The starting design is a nanobody (VHH) set against a mostly helical surface of a DUF86 domain-containing protein from Methanomicrobiales, possibly a single domain of it. Every statement about binding here rests on computed structures and outcomes, not on experiment. Residues are numbered sequentially along each chain, without an antibody numbering scheme.

Target sequence: MSEKRDLRIFLTDILNATDKIIRYNQEKDSSQNVSTDKDLEAIIYNLLVLGEATRSIPEDFREEHPEIPWKRMVGMRDKLIHQYWGMQQVTIWNTITRDIPDLREKIRKIIDNYSDRE

Starting nanobody: QVQLVESGGGLVQPGGSLRLSCAASGFTFSEQAMNWYRQVPGQGLEWVTSIAQDGRIYYADSVKGRFTVSRDNPKSTVSLQMNSLKPEDTGVYYCMAVNSIFFLDEHWGQGTQVTVSS

Predicted complex (target, then binder):
Amino acid sequence: MSEKRDLRIFLTDILNATDKIIRYNQEKDSSQNVSTDKDLEAIIYNLLVLGEATRSIPEDFREEHPEIPWKRMVGMRDKLIHQYWGMQQVTIWNTITRDIPDLREKIRKIIDNYSDRE
Amino acid sequence: QVQLVESGGGLVQPGGSLRLSCAASGFTFSEQAMNWYRQVPGQGLEWVTSIAQDGRIYYADSVKGRFTVSRDNPKSTVSLQMNSLKPEDTGVYYCMAVNSIFFLDEHWGQGTQVTVSS
């Protein structure tokens, strides 16, 4: 019971982080850049929250869902620390416009189906 | 196999111009963010500019207004127009391709020498 509740919490944290990233990108889309250090820091923070929540997902659950890039999500924190400013913006832009919406839909589907397994 | 080949380097006088080119093969070019870096003698690798798949562009402050990056997806090339060159622009210029934070496989060229000197 508490293990299943904990898993749902972590999946929900991942979903909420993706929702925030998508919303923050929409609010900044009128400029050609995710350009201020503060705006980029807010998006990076939610990418880190996503990575930390992913660490708490059990390995056997991850194996059931190979459609999610679990290992890359966990390793993302270290890679973000070492990127230069301009490279961060380009790779974050690609991530938030392409990968994050896809991840959100996959996580939402997993959450919806998870309650059916009780 | 992935290849990135830079060309167009050479010797130029201060205030002169050069156009670098990077030809890519072995991957889907339109899915990659393209980057220019330079290795300045006695210093580390310095980020110069990035261009996203959709054409969003970022420049280092030291080159903004003097350098222009562009990409030609049908030809799988990225170009760097360098104007008003200064001696501090001297270095080996590298082209680098990367996708996103989740797919952060960096592909590097071998570099082309740019020398700005009387």

CDR1 and CDR2 meet the target from Gln89 to Arg98, with the binder's Ala33, Ser50 and Tyr58 gathered around the target's Val90, and its Asp54 and Arg56 against Trp93. CDR3 lays Ile101 and Phe102 on a nonpolar patch that includes the target's Met73 and Met76. Each mutant is made from, and compared with, the best design so far, called the baseline.

Glutamate in place of Ala33 (CDR1), with tryptophan in place of Tyr58 (CDR2), is expected to hurt. Both original side chains rest on the target's Val90, and Tyr58 also on Gln89. The mutant has no reliable pose, so its contacts are unknown. A charge beside the valine or a bulkier ring could each be unwelcome.

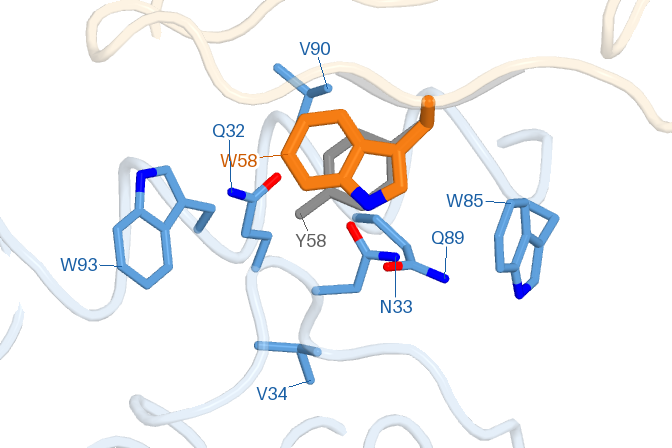
Tryptophan in place of Tyr58, laid onto the baseline pose near the target's Gln89, Val90 and Trp93, with the old side chain gray, the new one orange and target residues blue. Dashes in these pictures mark polar contacts in a single prediction; the text counts only contacts that most of the models share.

Tyrosine in place of Phe103 and glutamate in place of Asp105, both in CDR3, are expected to help greatly. The ring at 103 lies against the target's Arg72 before and after, and neither acid at 105 holds a lasting contact. The binder's Gln53 gains a backbone hydrogen bond to the target's Asn94, but the contacts hardly explain so large a gain. Both edits enter the baseline.

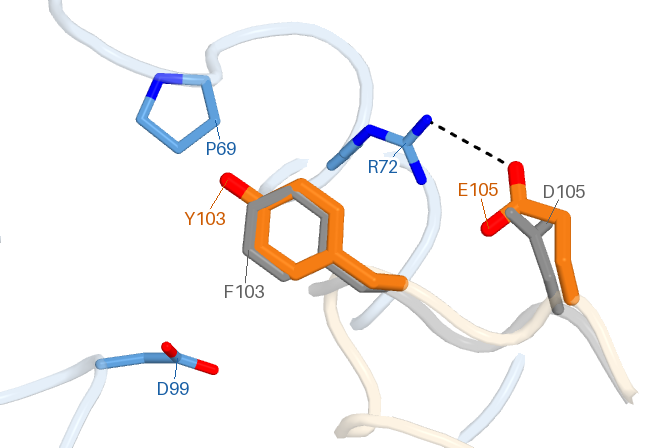
Tyrosine in place of Phe103 and glutamate in place of Asp105, with the target's Pro69, Arg72 and Asp99.

Serine in place of Asp54 (CDR2), combined with phenylalanine in place of Tyr103, is expected to hurt badly. In the baseline, Asp54 both hydrogen-bonds to and lies against the target's Trp93, which a shorter, neutral serine may not manage. The mutant cannot be placed with confidence, and the missing tyrosine hydroxyl may share the blame.

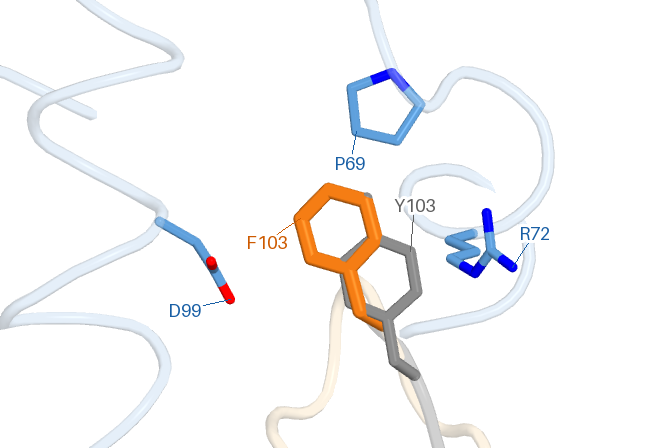
Phenylalanine in place of Tyr103, with the target's Pro69, Arg72 and Asp99.

With arginine in place of Ser50 and proline in place of Ile51, both in CDR2, the changes are expected to hurt severely. Ser50 sits against the target's Val90, which Ile51 only grazes. No dependable pose emerges. Arginine may be too large for the space, and proline, lacking an amide hydrogen, may disturb the binder's strand.

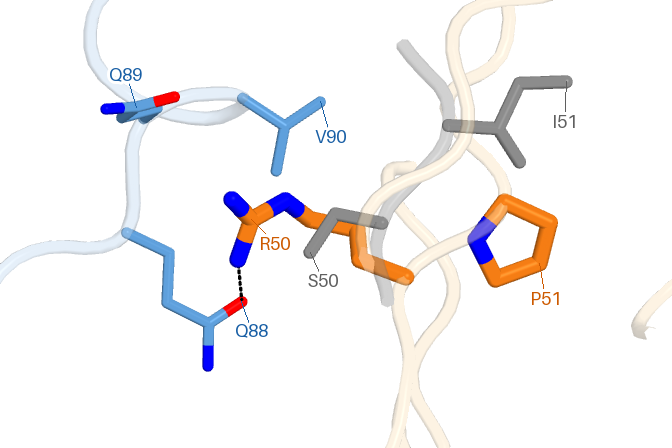
Arginine in place of Ser50 and proline in place of Ile51, with the target's Gln88, Gln89 and Val90.

Another mutant carries arginine in place of Tyr58 and phenylalanine in place of Tyr103, and is expected to hurt greatly. It trades the ring covering the target's Gln89 and Val90 for a flexible, charged chain, and removes the hydroxyl from the ring beside Arg72. Its placement is uncertain, and either edit could be responsible.

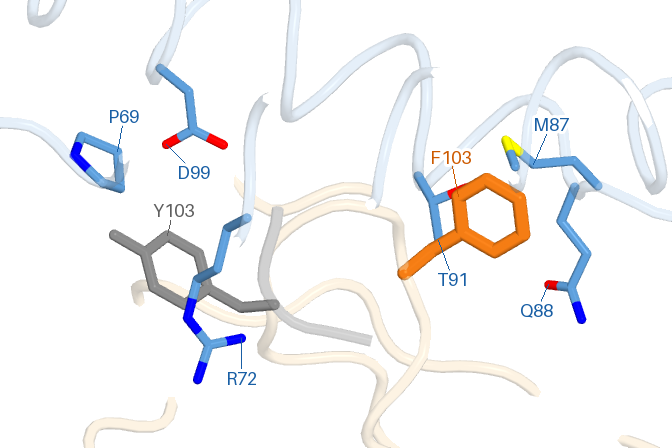
Phenylalanine in place of Tyr103, laid onto the baseline pose, with target residues including Pro69, Arg72 and Asp99.

Histidine in place of Tyr58, together with glutamine in place of Glu105, is expected to hurt. The smaller, more polar ring leaves the target's Val90 and only brushes Gln89, and the backbone hydrogen bond from the binder's Gln53 to Asn94 disappears. Position 105 stays without a lasting partner. Poorer cover of Val90 is a plausible cause, though the lost charge may also matter.

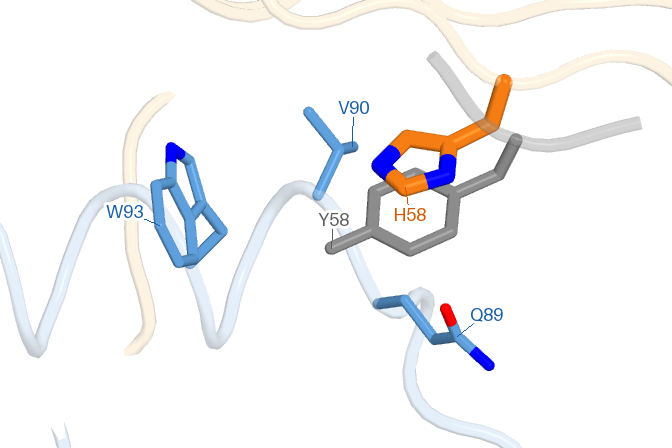
Histidine in place of Tyr58, with the target's Gln89, Val90 and Trp93.

Glutamine in place of Asn99 and tyrosine in place of Phe102, both in CDR3, are expected to make little difference. Gln99 keeps the backbone hydrogen bond to the target's Asn94 but drops the bond to Arg98, which instead forms a salt bridge with the binder's Glu31. Tyr102 stays on the target's Met73 and Met76, leaving Pro69 and reaching Thr95 and Ile100. Gains and losses may cancel, and the baseline stands.

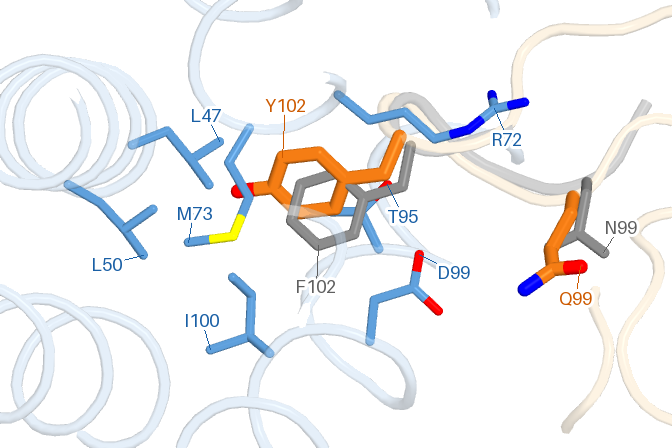
Tyrosine in place of Phe102 and glutamine in place of Asn99, with target residues including Arg72, Met73, Thr95 and Ile100.

Leucine in place of Asn35 (CDR1), paired with aspartate in place of Phe102, is expected to hurt badly. Asn35 only skims the target's Gln88 and Val90, whereas Phe102 lies among its Pro69, Met73, Met76 and Asp99. No trustworthy pose results. A carboxylate among methionines and beside another acid is the likelier problem, although it is not tested alone.

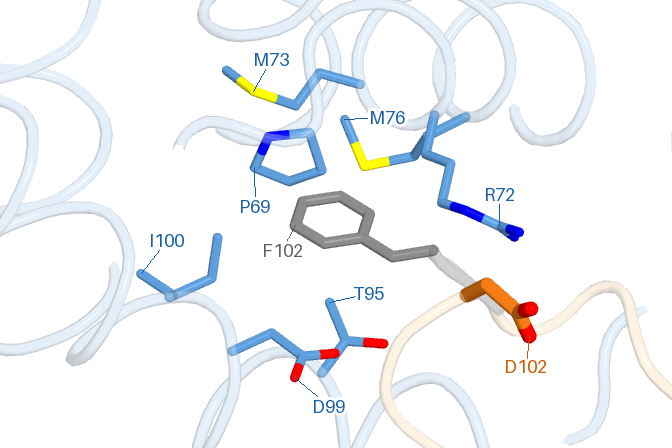
Aspartate in place of Phe102, laid onto the baseline pose, with target residues including Met73, Met76 and Asp99.

Threonine in place of Ser50 and aspartate in place of Glu105 are together expected to hurt greatly. Each differs from its predecessor by a single carbon, yet the pose becomes unreliable. Threonine's branch may crowd the target's Val90, where serine fits. Alternatively, the length of the acid at 105 may matter in a way the baseline's contacts do not show.

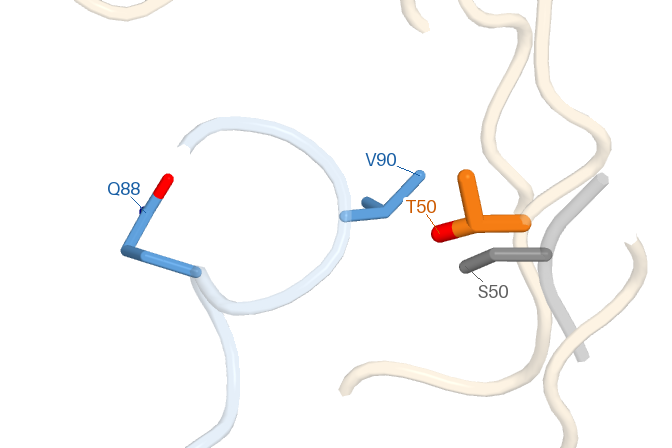
Threonine in place of Ser50, with the target's Gln88 and Val90.

Histidine in place of Gln53 (CDR2) and glutamate in place of Asn99 are expected to help. His53 retains the backbone hydrogen bond to the target's Asn94 and the packing on Asn94 and Arg98, while its other hydrogen bond moves from Arg98 to Thr97. Glu99 turns a hydrogen bond with Arg98 into a salt bridge, at the price of approaching the target's like-charged Asp99. Either new interaction could supply the gain, and both edits are carried forward.

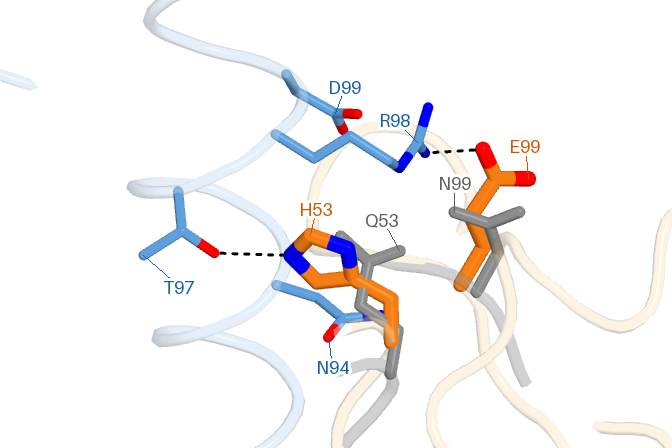
Histidine in place of Gln53 and glutamate in place of Asn99, with the target's Asn94, Thr97, Arg98 and Asp99.

Putting glutamine in place of Ser50 and glycine in place of Ala52 (CDR2) is expected to hurt severely. Ala52 lies at the edge of contact with the target's Val90, Trp93 and Asn94, and glycine could loosen the loop there. Glutamine again adds bulk next to Val90. Both explanations are tentative, since the mutant finds no convincing pose.

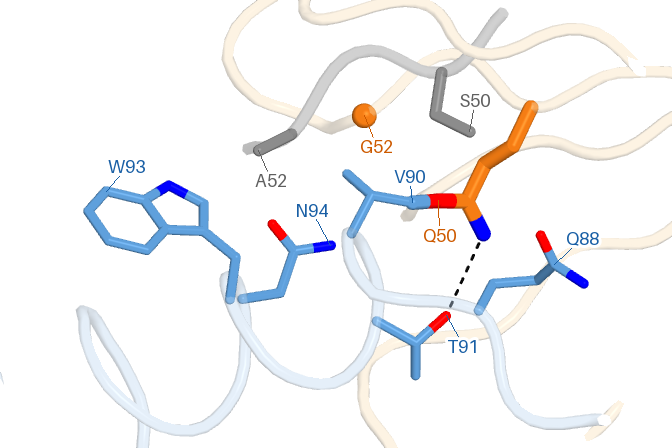
Glutamine in place of Ser50 and glycine in place of Ala52, with target residues including Val90, Trp93 and Asn94.

Serine in place of His53, with aspartate in place of Tyr103, is expected to hurt greatly. Ser53 hydrogen-bonds to the target's Asn94 but gives up histidine's packing and its bond to Thr97. Asp103 stays against the target's Arg72 and adds a salt bridge, while the binder's Ile101 slips off Ile92. The new charge pair apparently cannot make up for the surface lost with the rings.

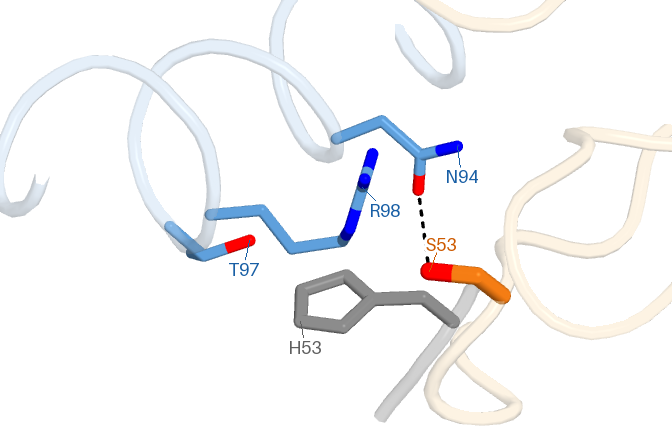
Serine in place of His53, with the target's Asn94, Thr97 and Arg98.

Tyrosine in place of Asn35 and lysine in place of Arg56 (CDR2) are expected to hurt badly. Tyr35 reaches further than asparagine, lying on the target's Val90 and hydrogen-bonding to Thr91. Lys56 stays on Trp93 but lacks arginine's salt bridge with the target's Asp29. The binder's Glu31 and His53 also lose their packing on Arg98, suggesting that closer contact at Val90 comes with a looser fit further along the helix.

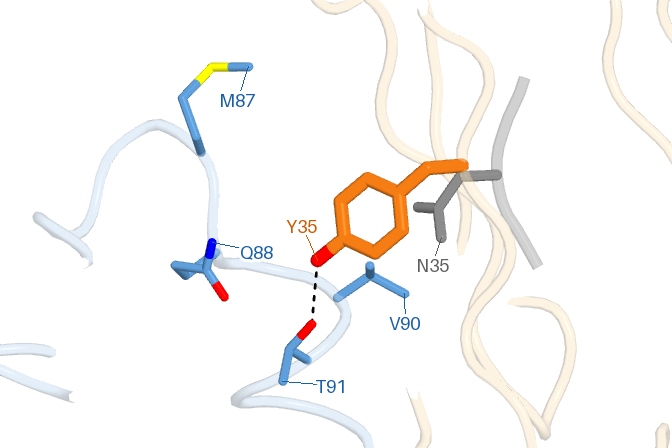
Tyrosine in place of Asn35, with the target's Met87, Gln88, Val90 and Thr91.

For glycine in place of Arg56 and isoleucine in place of Tyr103, the combined effect is expected to hurt greatly. With no side chain, Gly56 abandons the target's Trp93 and Asp29. Ile103 still touches Arg72, though without a flat aromatic face to offer it, and the binder's His53 comes away from Arg98. Uncovering Trp93 may account for part of the loss.

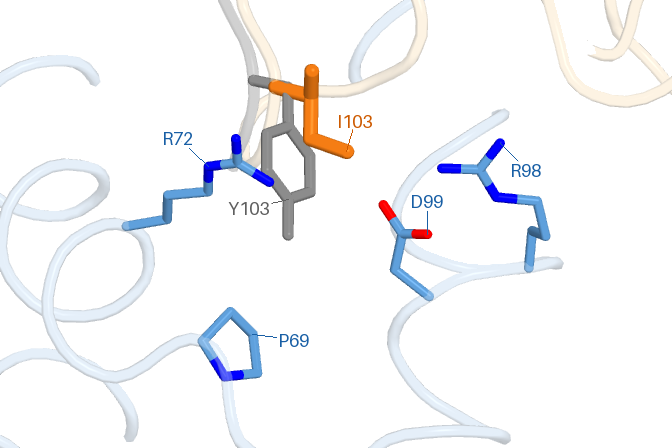
Isoleucine in place of Tyr103, with the target's Pro69, Arg72, Arg98 and Asp99.

Glycine in place of Asp54, alongside phenylalanine in place of Tyr103, is expected to hurt severely. Gly54 forfeits both the hydrogen bond and the packing with the target's Trp93, and the binder's His53 again leaves Arg98. Phe103 remains against Arg72. The contacts point toward position 54, but every mutant restoring Phe103 has fared poorly, so the hydroxyl may matter too.

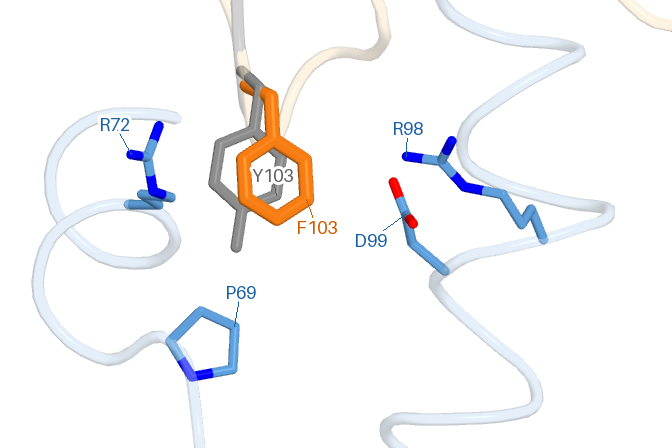
Phenylalanine in place of Tyr103, with the target's Pro69, Arg72, Arg98 and Asp99.

Tyrosine in place of Glu99 and arginine in place of Ser100 (CDR3) are expected to hurt badly. The first removes the acid paired with the target's Arg98. The second puts a long chain where serine nestles against the target's Thr95 and hydrogen-bonds to its Asp99. The pose is too uncertain to read, though crowding against the helix is plausible.

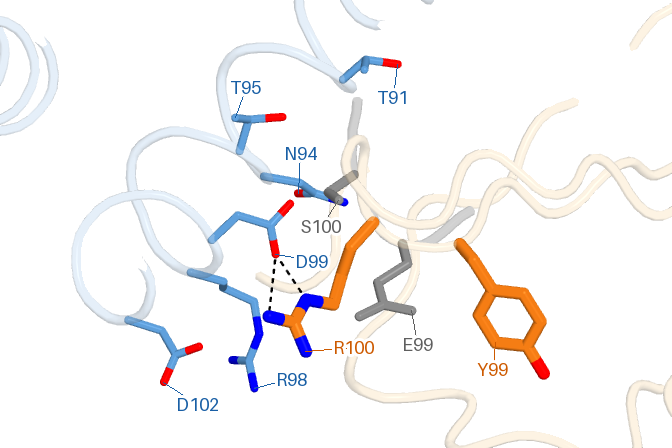
Arginine in place of Ser100 and tyrosine in place of Glu99, with target residues including Thr95, Arg98 and Asp99.

Arginine in place of Glu31 (CDR1) and leucine in place of Phe102 are expected to help. Arg31 preserves the backbone hydrogen bond to the target's Asn94 and the packing on Arg98, despite their like charges, and adds a salt bridge with the target's Asp99. Leu102 leaves the target's Pro69 and Leu103 but stays on its methionines and packs against Arg72. The new charge pair or a better nonpolar fit could explain the gain, and both edits are kept.

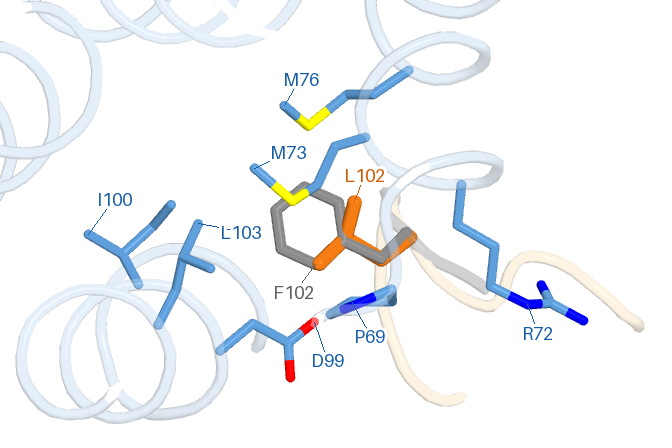
Leucine in place of Phe102, with target residues including Arg72, Met73, Met76 and Asp99.

This mutant is the best design overall, with a confidently modelled interface and predicted binding far better than the start's. It differs from the start by Arg31, His53, Glu99, Leu102, Tyr103 and Glu105. In its model, Glu105 forms a salt bridge with the target's Arg72 and the framework's Tyr37 hydrogen-bonds to Gln88, while the earlier salt bridges of Arg56 and Glu99 are absent.

Final nanobody: QVQLVESGGGLVQPGGSLRLSCAASGFTFSRQAMNWYRQVPGQGLEWVTSIAHDGRIYYADSVKGRFTVSRDNPKSTVSLQMNSLKPEDTGVYYCMAVESILYLEEHWGQGTQVTVSS

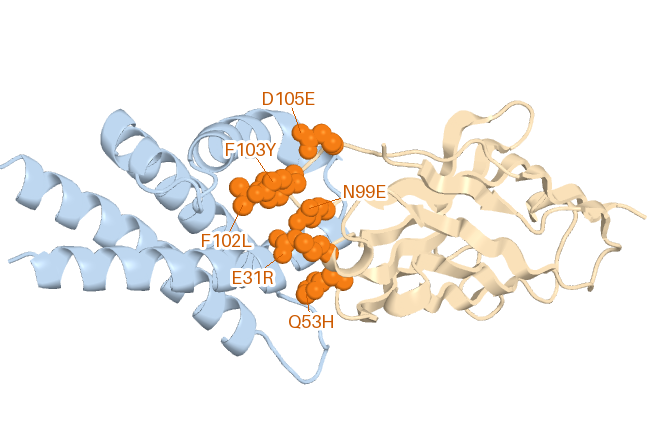
The final complex, with the target pale blue, the binder pale orange and side chains that differ from the start as orange spheres.

Because the edits come in pairs, the preferences at single positions remain inferences. Around the target's Val90, the predictions favor small residues at binder positions 33 and 50 and tyrosine at 58, with Asp54 and Arg56 covering Trp93. Along the target's Asn94 to Asp99, they favor histidine at 53, glutamate at 99, a small serine at 100 and an arginine at 31 that reaches the target's acid. The methionine patch suits nonpolar side chains, isoleucine at 101 and leucine at 102, although aromatic rings are tolerated at 102. Beside the target's Arg72, they favor tyrosine at 103 with glutamate at 105. They argue against added bulk at 35, 50 or 100, an acid at 33 or 102, and stripping the side chains that cover Trp93, and they show that an extra salt bridge need not repay lost packing.